# Mutating a minibinder against a bacterial carbonic anhydrase

The target is a bacterial carbonic anhydrase.

Target sequence: MANGQHPFAIILGCSDSRVPPEVVFDQGLGDLFVVRVAGNIAEPATLASIEYAAEHIGVGLVVVLGHSRCGAVDAALKGGDAPGHIAALVTAIAPAVEQTRDQPGDRLDNAVKANAELVAEQLRTSDPLLSHLVQDGKLRIVAARYDLDSGKVDVLPSRSN

Starting binder: RERYERLAEKLKGANENTAVLIGLVLEAFGDDDEDEIIDLFRRAGMSDETLERVRRDLRAFRR

Co-folded model of the target and the binder:
């Protein structure tokens, strides 16, 4: 334990207290490398943590785990001025809100899914480390959504351009 | 090899989310195709409902 960890997956999840990845996936100590931030967004510290796990620990799978009724996504959807550094979360999520503006159905859930998919794509294309690991077949990155009511995780399809 | 045995041990009594996660790892790095992964999970005792969820999510992962 003290000389190294051996997680089998990297989880980029939300800080929402209802979505602890170890509980969601029923995993124990050392099983998952977990990065959490409100809105499961990509930012420099998040990218650095994932790069560390992928490059130095050698973990080959990243799951970007969004969740139903995410408060950060809801804040971005509602708009308006966010105080302090909360504005950074809203700014990071805004592209997902814009992408789903005209989609029918549940606006919040549409944005939740789009945000997880966009973050996964941001990770896949992050130069120079993550993009090269993905291109070399050493890293796979997937988006997923946890439903707070059912407790179930669904994998979201890859977004391609 | 050690990862495969570790993951196979986790299938015993696994919930549906665990099954999905293990399935993603096996699809990404294992030598087994979808049917082989599903057969492994079936032999581990997973319900038909769970197997259909895992199959659906593996297909989404490939896209």
């Amino acid at each position: 334990m003290a000389n190294g960890q051996h997680p089998f997956a990297i989880i980029l999840g939300c800080s929402d207290s209802r979505v602890p990845p170890e509980v969601v996936f029923d995993q124990g100590l050392g099983d998952l490398f977990v990065v959490r931030v409100a809105g499961n967004i990509a930012e420099p510290a998040t990218l650095a943590s994932i790069e560390y796990a992928a490059e130095h620990i050698g973990v080959g799978l990243v799951v970007v785990l969004g969740h139903s009724r995410c408060g950060a996504v809801d804040a971005a959807l509602k708009g308006g001025d966010a105080p302090g550094h909360i504005a950074a979360l809203v700014t990071a999520i805004a592209p997902a809100v814009e992408q789903t503006r005209d989609q029918p159905g549940d606006r919040l859930d549409n944005a939740v899914k789009a945000n997880a998919e966009l973050v996964a794509e941001q990770l896949r294309t992050s130069d120079p480390l993550l993009s090269h690991l993905v291109q070399d077949g050493k890293l796979r990155i997937v988006a997923a959504r946890y439903d707070l009511d059912s407790g179930k995780v669904d994998v979201l399809p890859s977004r391609s351009n | 090899r050690e990862r495969y045995e570790r993951l196979a041990e986790k299938l015993k009594g696994a919930n549906e989310n665990t099954a999905v996660l293990i399935g993603l790892v096996l699809e990404a790095f294992g030598d087994d195709d979808e049917d082989e992964i599903i057969d492994l999970f079936r032999r581990a005792g997973m319900s038909d409902e769970t197997l259909e969820r895992v199959r659906r999510d593996l297909r989404a992962f490939r896209r």

All structures and binding effects described here come from computation, and none from measurement.

## The nonpolar face of helix 2

Step 1. What happens when the binder takes L21I in helix 2 together with R63K at its tail?

Result: The double mutant is expected to be a weaker binder, so the starting sequence remains the working design. Ile21 rests on the target's Phe8 and Phe25 as leucine does, and residue 63 only grazes target Ser158 either way. Nearby contacts shift, with the binder's Val25 moving from Phe8 to target Leu61. Isoleucine's branch near the backbone may fit less well, but the two mutations cannot be separated.

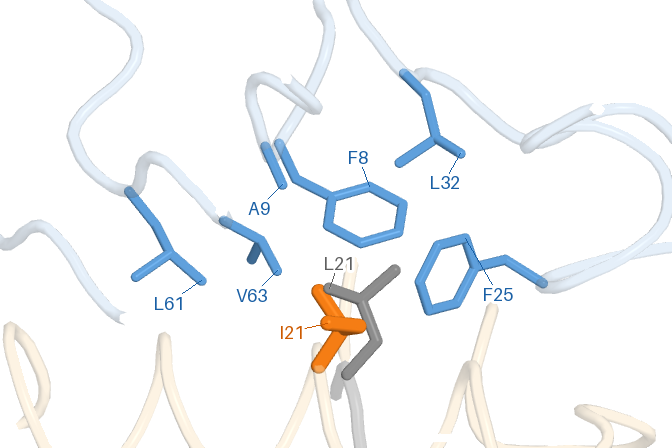
L21I is shown near target Phe8 and Phe25, with the old side chain gray, the new one orange and target residues blue. Only one of the repeated predictions is pictured each time, with dashes for its possible hydrogen bonds; the text goes by what most predictions agree on, which may be fewer bonds.

Step 2. What does L24M, one turn along helix 2, do?

Result: Predicted binding stays about the same, and the mutation is not kept. Leu24 touches the target's Val155, while the longer, flexible methionine also reaches its Leu61 and Val142. Covering more of this nonpolar patch brings no evident benefit.

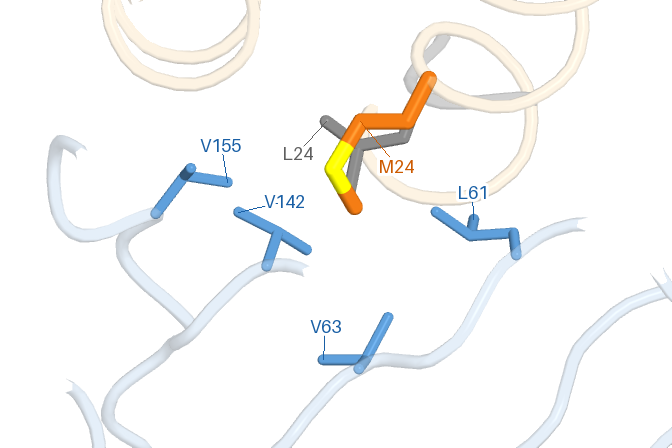
L24M is shown with target Leu61, Val142 and Val155.

Step 3. How does the binder respond to L21D?

Result: A far weaker binder is expected, and the mutation is dropped. Leu21 lies against the rings of target Phe8 and Phe25, whereas the aspartate version cannot be placed on the target with confidence. Burying a charge against these rings would probably cost it its water without supplying a partner.

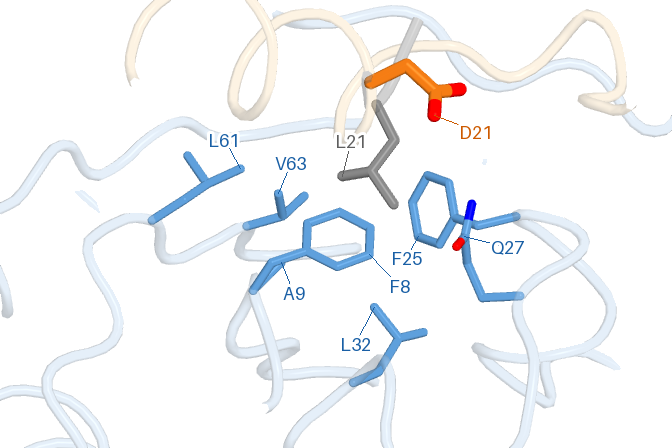
L21D is shown with target Phe8, Phe25 and Leu32.

## The charged rim

Step 4. What is the effect of D57F in the binder's helix 4?

Result: This variant is expected to bind more weakly and is set aside. Asp57 sits near the like charge of target Asp154 and hydrogen-bonds to the backbone of target Val155. Phenylalanine removes the charge and leans on both residues, but its ring cannot make that bond, which may explain the loss. The salt bridge from binder Arg56 to Asp154 also disappears.

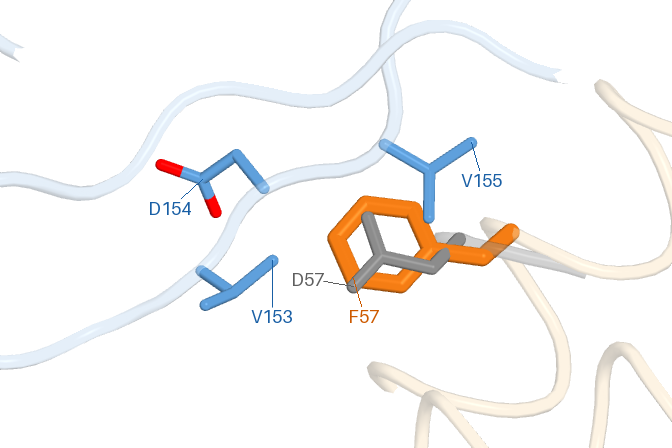
D57F is shown beside target Asp154 and Val155.

Step 5. What comes of E16D, near the start of helix 2?

Result: Little change in binding is expected, so the working design stands. Glu16 forms a salt bridge with the target's Lys152, which the shorter aspartate does not maintain. Binder Glu49 loses its bridge to that lysine too, suggesting that these charge pairs add little.

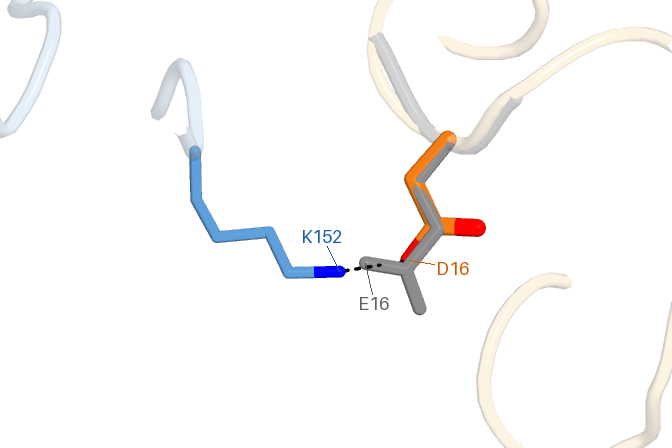
E16D is shown with target Lys152.

Step 6. How does R6K in helix 1 fare alongside L24F in helix 2?

Result: Together they are expected to make a weaker binder, and neither is kept. Arg6 bonds to the backbone of target His6 and pairs with target Asp31, while lysine holds no lasting contact despite its matching charge. Phe24 extends from the target's Val155 to its Leu61 and Val142, and binder Val25 leaves target Phe8. Either the lost arginine or the bulky ring could be responsible.

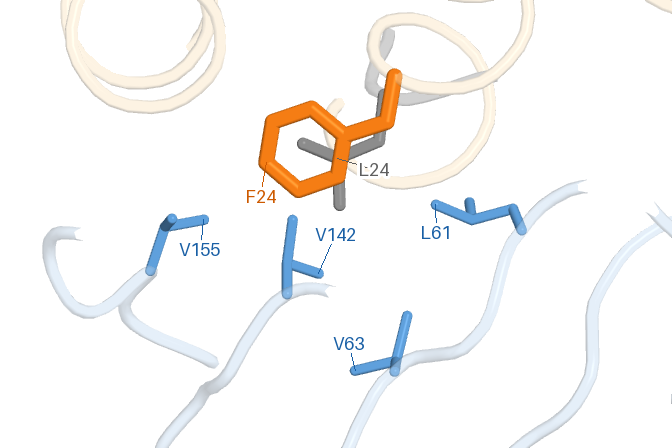
L24F is shown with target Leu61, Val142 and Val155.

Step 7. What if the binder's Glu16 becomes neutral, through E16Q?

Result: The variant is expected to bind about as well as the working design and is not adopted. Glutamine gives up the salt bridge and only brushes target Lys152. As with aspartate, the bridge looks dispensable, perhaps because water competes well for both charges.

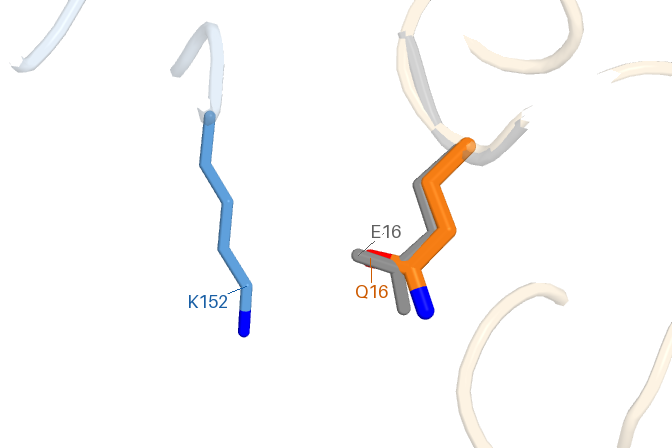
E16Q is shown with target Lys152.

## Packing and backbone contacts of helices 2 and 4

Step 8. Does L24I alter the binder's fit?

Result: Weaker binding is expected, so Leu24 stays. Isoleucine touches target Leu61 in place of Val155, and the binder's Val25 and Ala28 come away from target Phe8 and Arg140, respectively. Since methionine is tolerated here, the trouble may be isoleucine's branch near the backbone, which could unsettle how the helix sits.

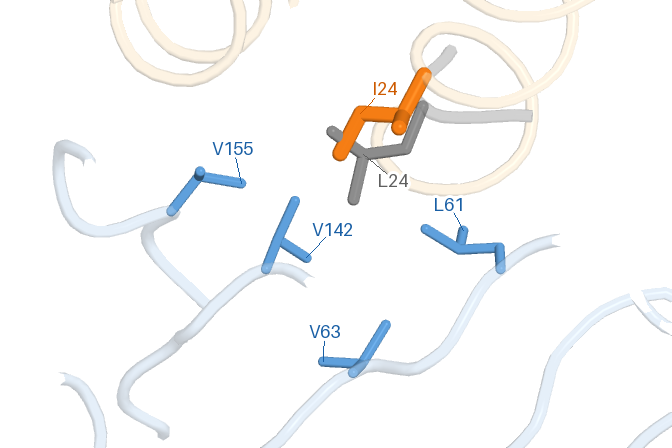
L24I is shown with target Leu61, Val142 and Val155.

Step 9. What does L21Q do in the middle of helix 2?

Result: It is expected to give a much weaker binder and is discarded. No reliable bound arrangement emerges once glutamine replaces the leucine lying on target Phe8 and Phe25. Glutamine is uncharged, so this outcome and that of aspartate suggest that the site resists polar groups generally.

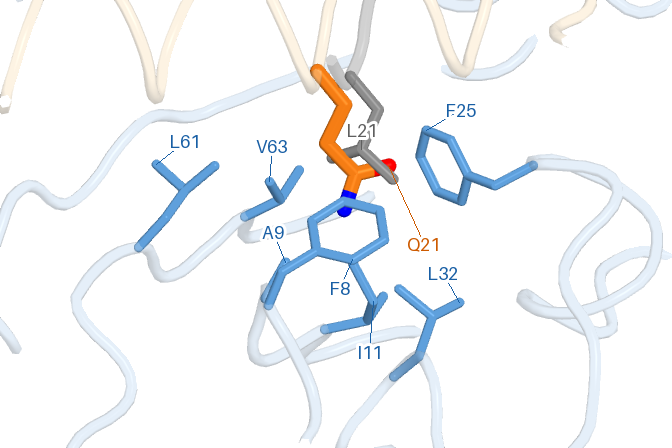
L21Q is shown with target Phe8, Ile11 and Phe25.

Step 10. How does D57N in helix 4 compare with the working design?

Result: The mutant is expected to be a stronger binder and becomes the working design. Asn57 retains aspartate's packing on target Val155 and the hydrogen bond to its backbone, without placing a negative charge beside target Asp154. Phenylalanine also removes the charge but forfeits the bond, so the gain probably depends on relieving repulsion while keeping that bond. Binder Glu16 loses its salt bridge, apparently without harm.

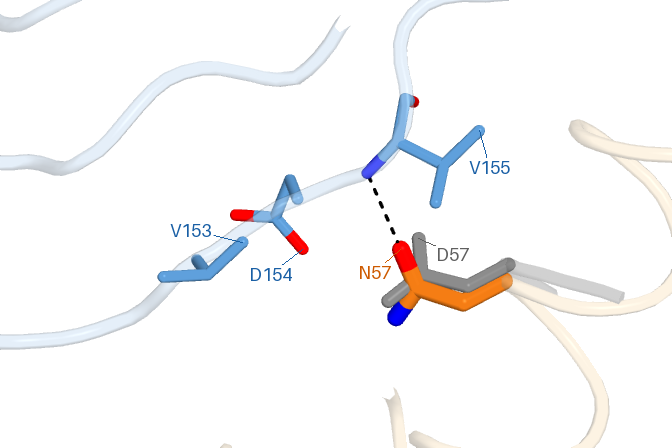
D57N is shown beside target Asp154 and Val155.

Step 11. What follows from combining L7Y in helix 1 with N17K in helix 2?

Result: The expected binding is far weaker, and both mutations are dropped. Leu7 rests on target Phe8, which tyrosine scarcely reaches. Asn17 hydrogen-bonds to the backbone of the target's Val24, Gly151 and Val153, using an amide that can both donate and accept. Lysine still lies against that region and reaches target Tyr146, but makes none of those bonds. Their loss is a plausible cause, although neither mutation is tried alone.

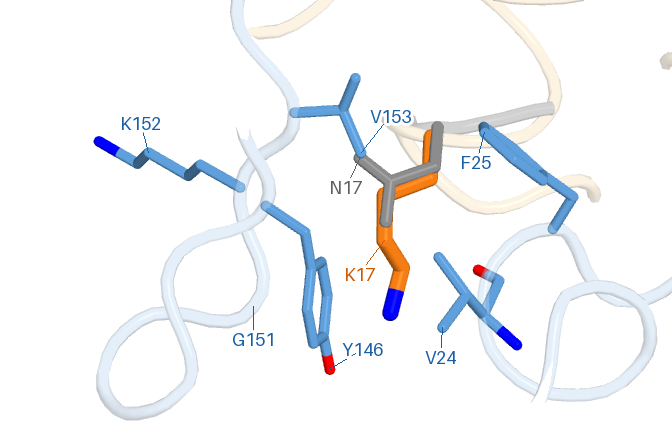
N17K is shown with target Val24, Tyr146, Gly151 and Val153.

## Helix 2 and the loop before it

Step 12. What do G23A and F29Y, both in helix 2, do together?

Result: A stronger binder is expected, and both join Asn57 in the working design. Residue 23 has no regular target contact before or after, and Tyr29 gives up phenylalanine's contacts with target Gly60, Lys138 and Leu139. Elsewhere, binder Ala28 gains target Leu61 and binder Arg63 gains target Pro157, while the Arg56 salt bridge is lost. These contacts do not clearly explain the gain. Alanine may steady the helix better than glycine, but neither mutation can be credited individually.

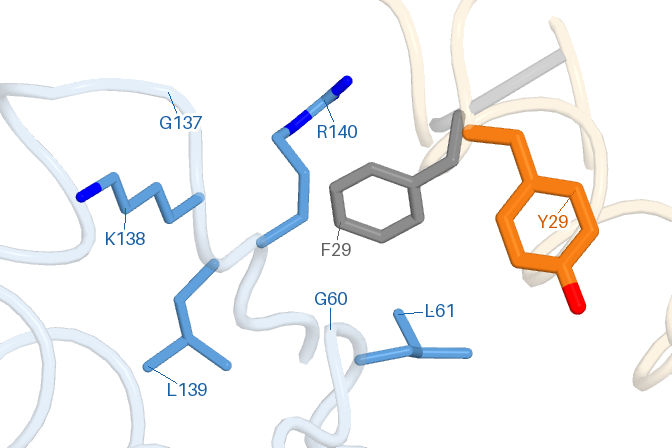
F29Y is shown with target Gly60, Lys138 and Leu139.

Step 13. What about N15S, in the loop before helix 2, paired with I22L within it?

Result: The pair is expected to weaken binding and is not carried forward. Asn15 skims the target's Val24 and Asp26, and serine skims only Asp26. Leu22 reaches target Phe8, where isoleucine has no consistent contact, and binder Tyr29 gains hydrogen bonds to the backbone of target Phe8 and Gly60. The contacts leave the decline unexplained, and show that added contacts need not mean a better design.

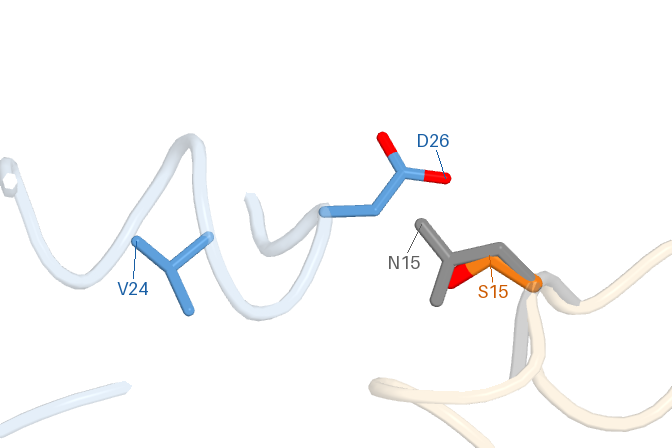
N15S is shown near target Val24 and Asp26.

Step 14. How does L24M behave in the present working design?

Result: Expected binding is again essentially unchanged, and leucine is retained. Methionine keeps the contact with target Val155 and this time adds target Val63. Its flexible chain seems to adapt to the patch without improving on leucine.

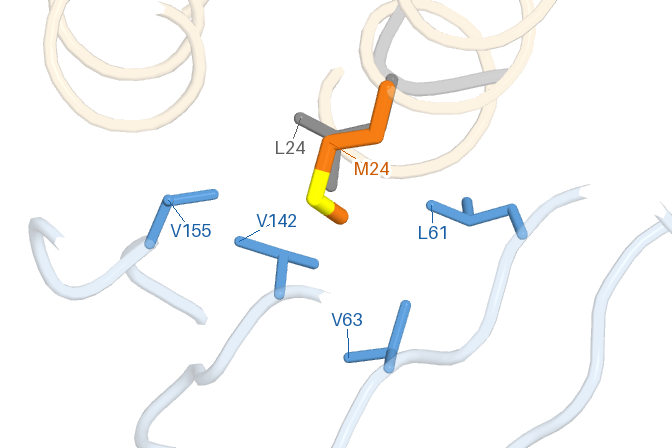
L24M is shown with target Val63 and Val155.

Step 15. What does T18S change near the start of helix 2?

Result: The variant is expected to be neither a stronger nor a weaker binder, so Thr18 stays. Serine makes the same hydrogen bond to the backbone of target Phe25. Both residues carry a hydroxyl, and threonine's extra methyl group appears unimportant.

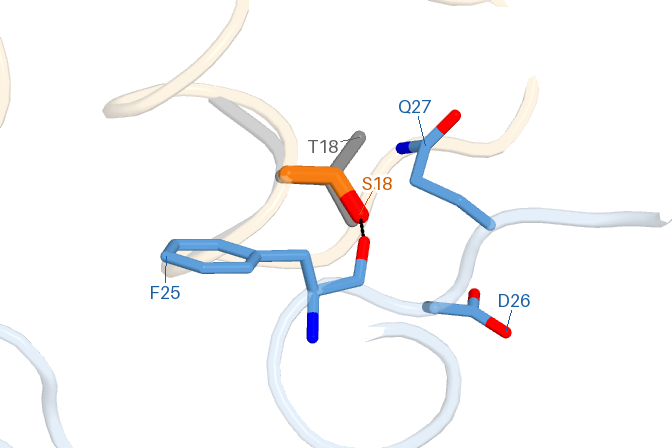
T18S is shown with target Phe25, Asp26 and Gln27.

## Helix 4 and the patch around target Val155

Step 16. What happens when L24M is joined by R62A, near the end of helix 4?

Result: No clear change in binding is expected, and neither mutation is adopted. Met24 touches target Val155 as leucine does. Arg62 makes only glancing contact with target Arg140, and alanine with target Asn161, so position 62 seems peripheral.

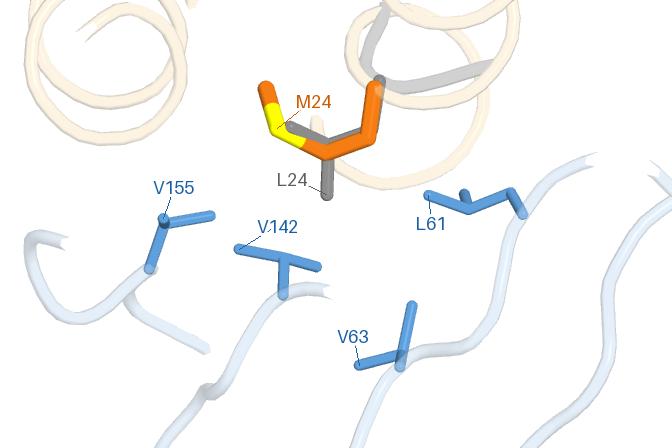
L24M is shown with target Leu61, Val63, Val142 and Val155.

Step 17. What is the effect of F61I in the binder's helix 4?

Result: Predicted binding is much the same, and the working design keeps phenylalanine. Phe61 lies against target Arg140 and Val142 and has a backbone hydrogen bond to Arg140. Isoleucine leaves Arg140 but covers Val142 and target Val155, suggesting that an aromatic ring is not essential here.

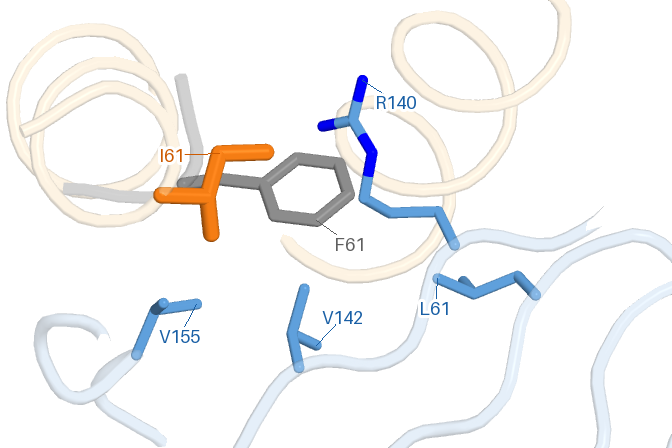
F61I is shown with target Arg140, Val142 and Val155.

Step 18. How does T18S in helix 2 fare with A60V in helix 4?

Result: This binder is expected to match the working design, and neither mutation is kept. Ser18 again preserves the bond to the backbone of target Phe25. Where Ala60 touches only target Val155, valine also reaches Leu156 and Pro157. With T18S neutral alone, the added bulk appears to offer little.

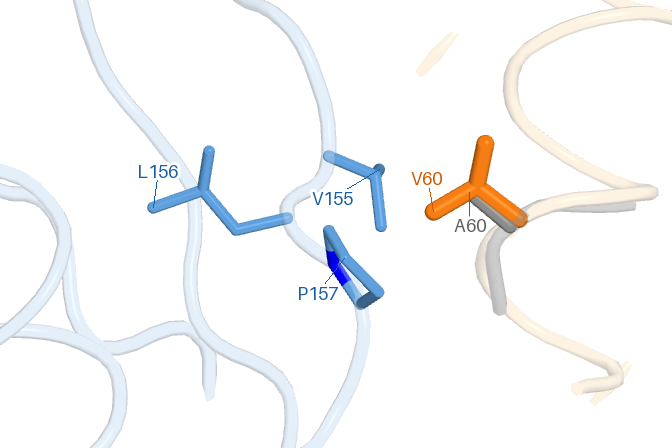
A60V is shown with target Val155, Leu156 and Pro157.

## What the target wants from a binder

The best design carries G23A, F29Y and D57N. It is expected to be a far stronger binder than the starting design, and its interface is modelled with confidence.

Final binder: RERYERLAEKLKGANENTAVLIALVLEAYGDDDEDEIIDLFRRAGMSDETLERVRRNLRAFRR

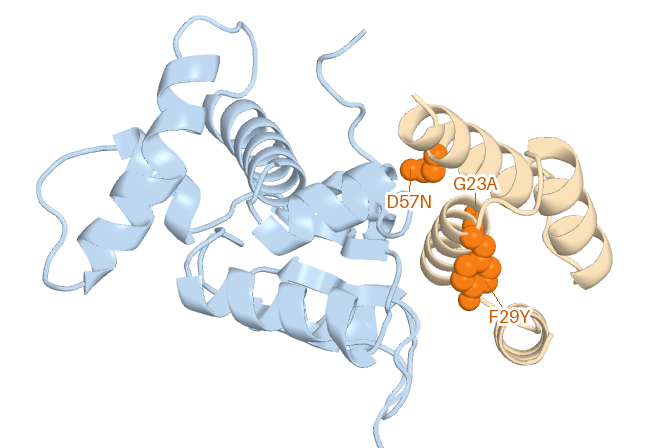
The final complex is shown with the target pale blue, the binder pale orange and side chains that differ from the start as orange spheres.

The predictions favor a nonpolar centre, with binder Leu21 on the target's Phe8 and Phe25, and binder Leu7 and Val25 also against Phe8. Around target Val142 and Val155, they accept leucine or methionine at binder position 24 and phenylalanine or isoleucine at 61, with no reward for extra reach at 24 or 60.

Beside this centre, they favor compact, neutral side chains that bond to the target's backbone: asparagine at binder position 57, threonine or serine at 18, and probably asparagine at 17. Arg6 is worth retaining, though it is changed only as part of a pair. Ala23 and Tyr29 are favored together, while salt bridges to target Lys152 appear optional.

The predictions argue against polar or charged residues at binder position 21, isoleucine at 24, and either a negative charge or a ring that cannot hydrogen-bond at 57.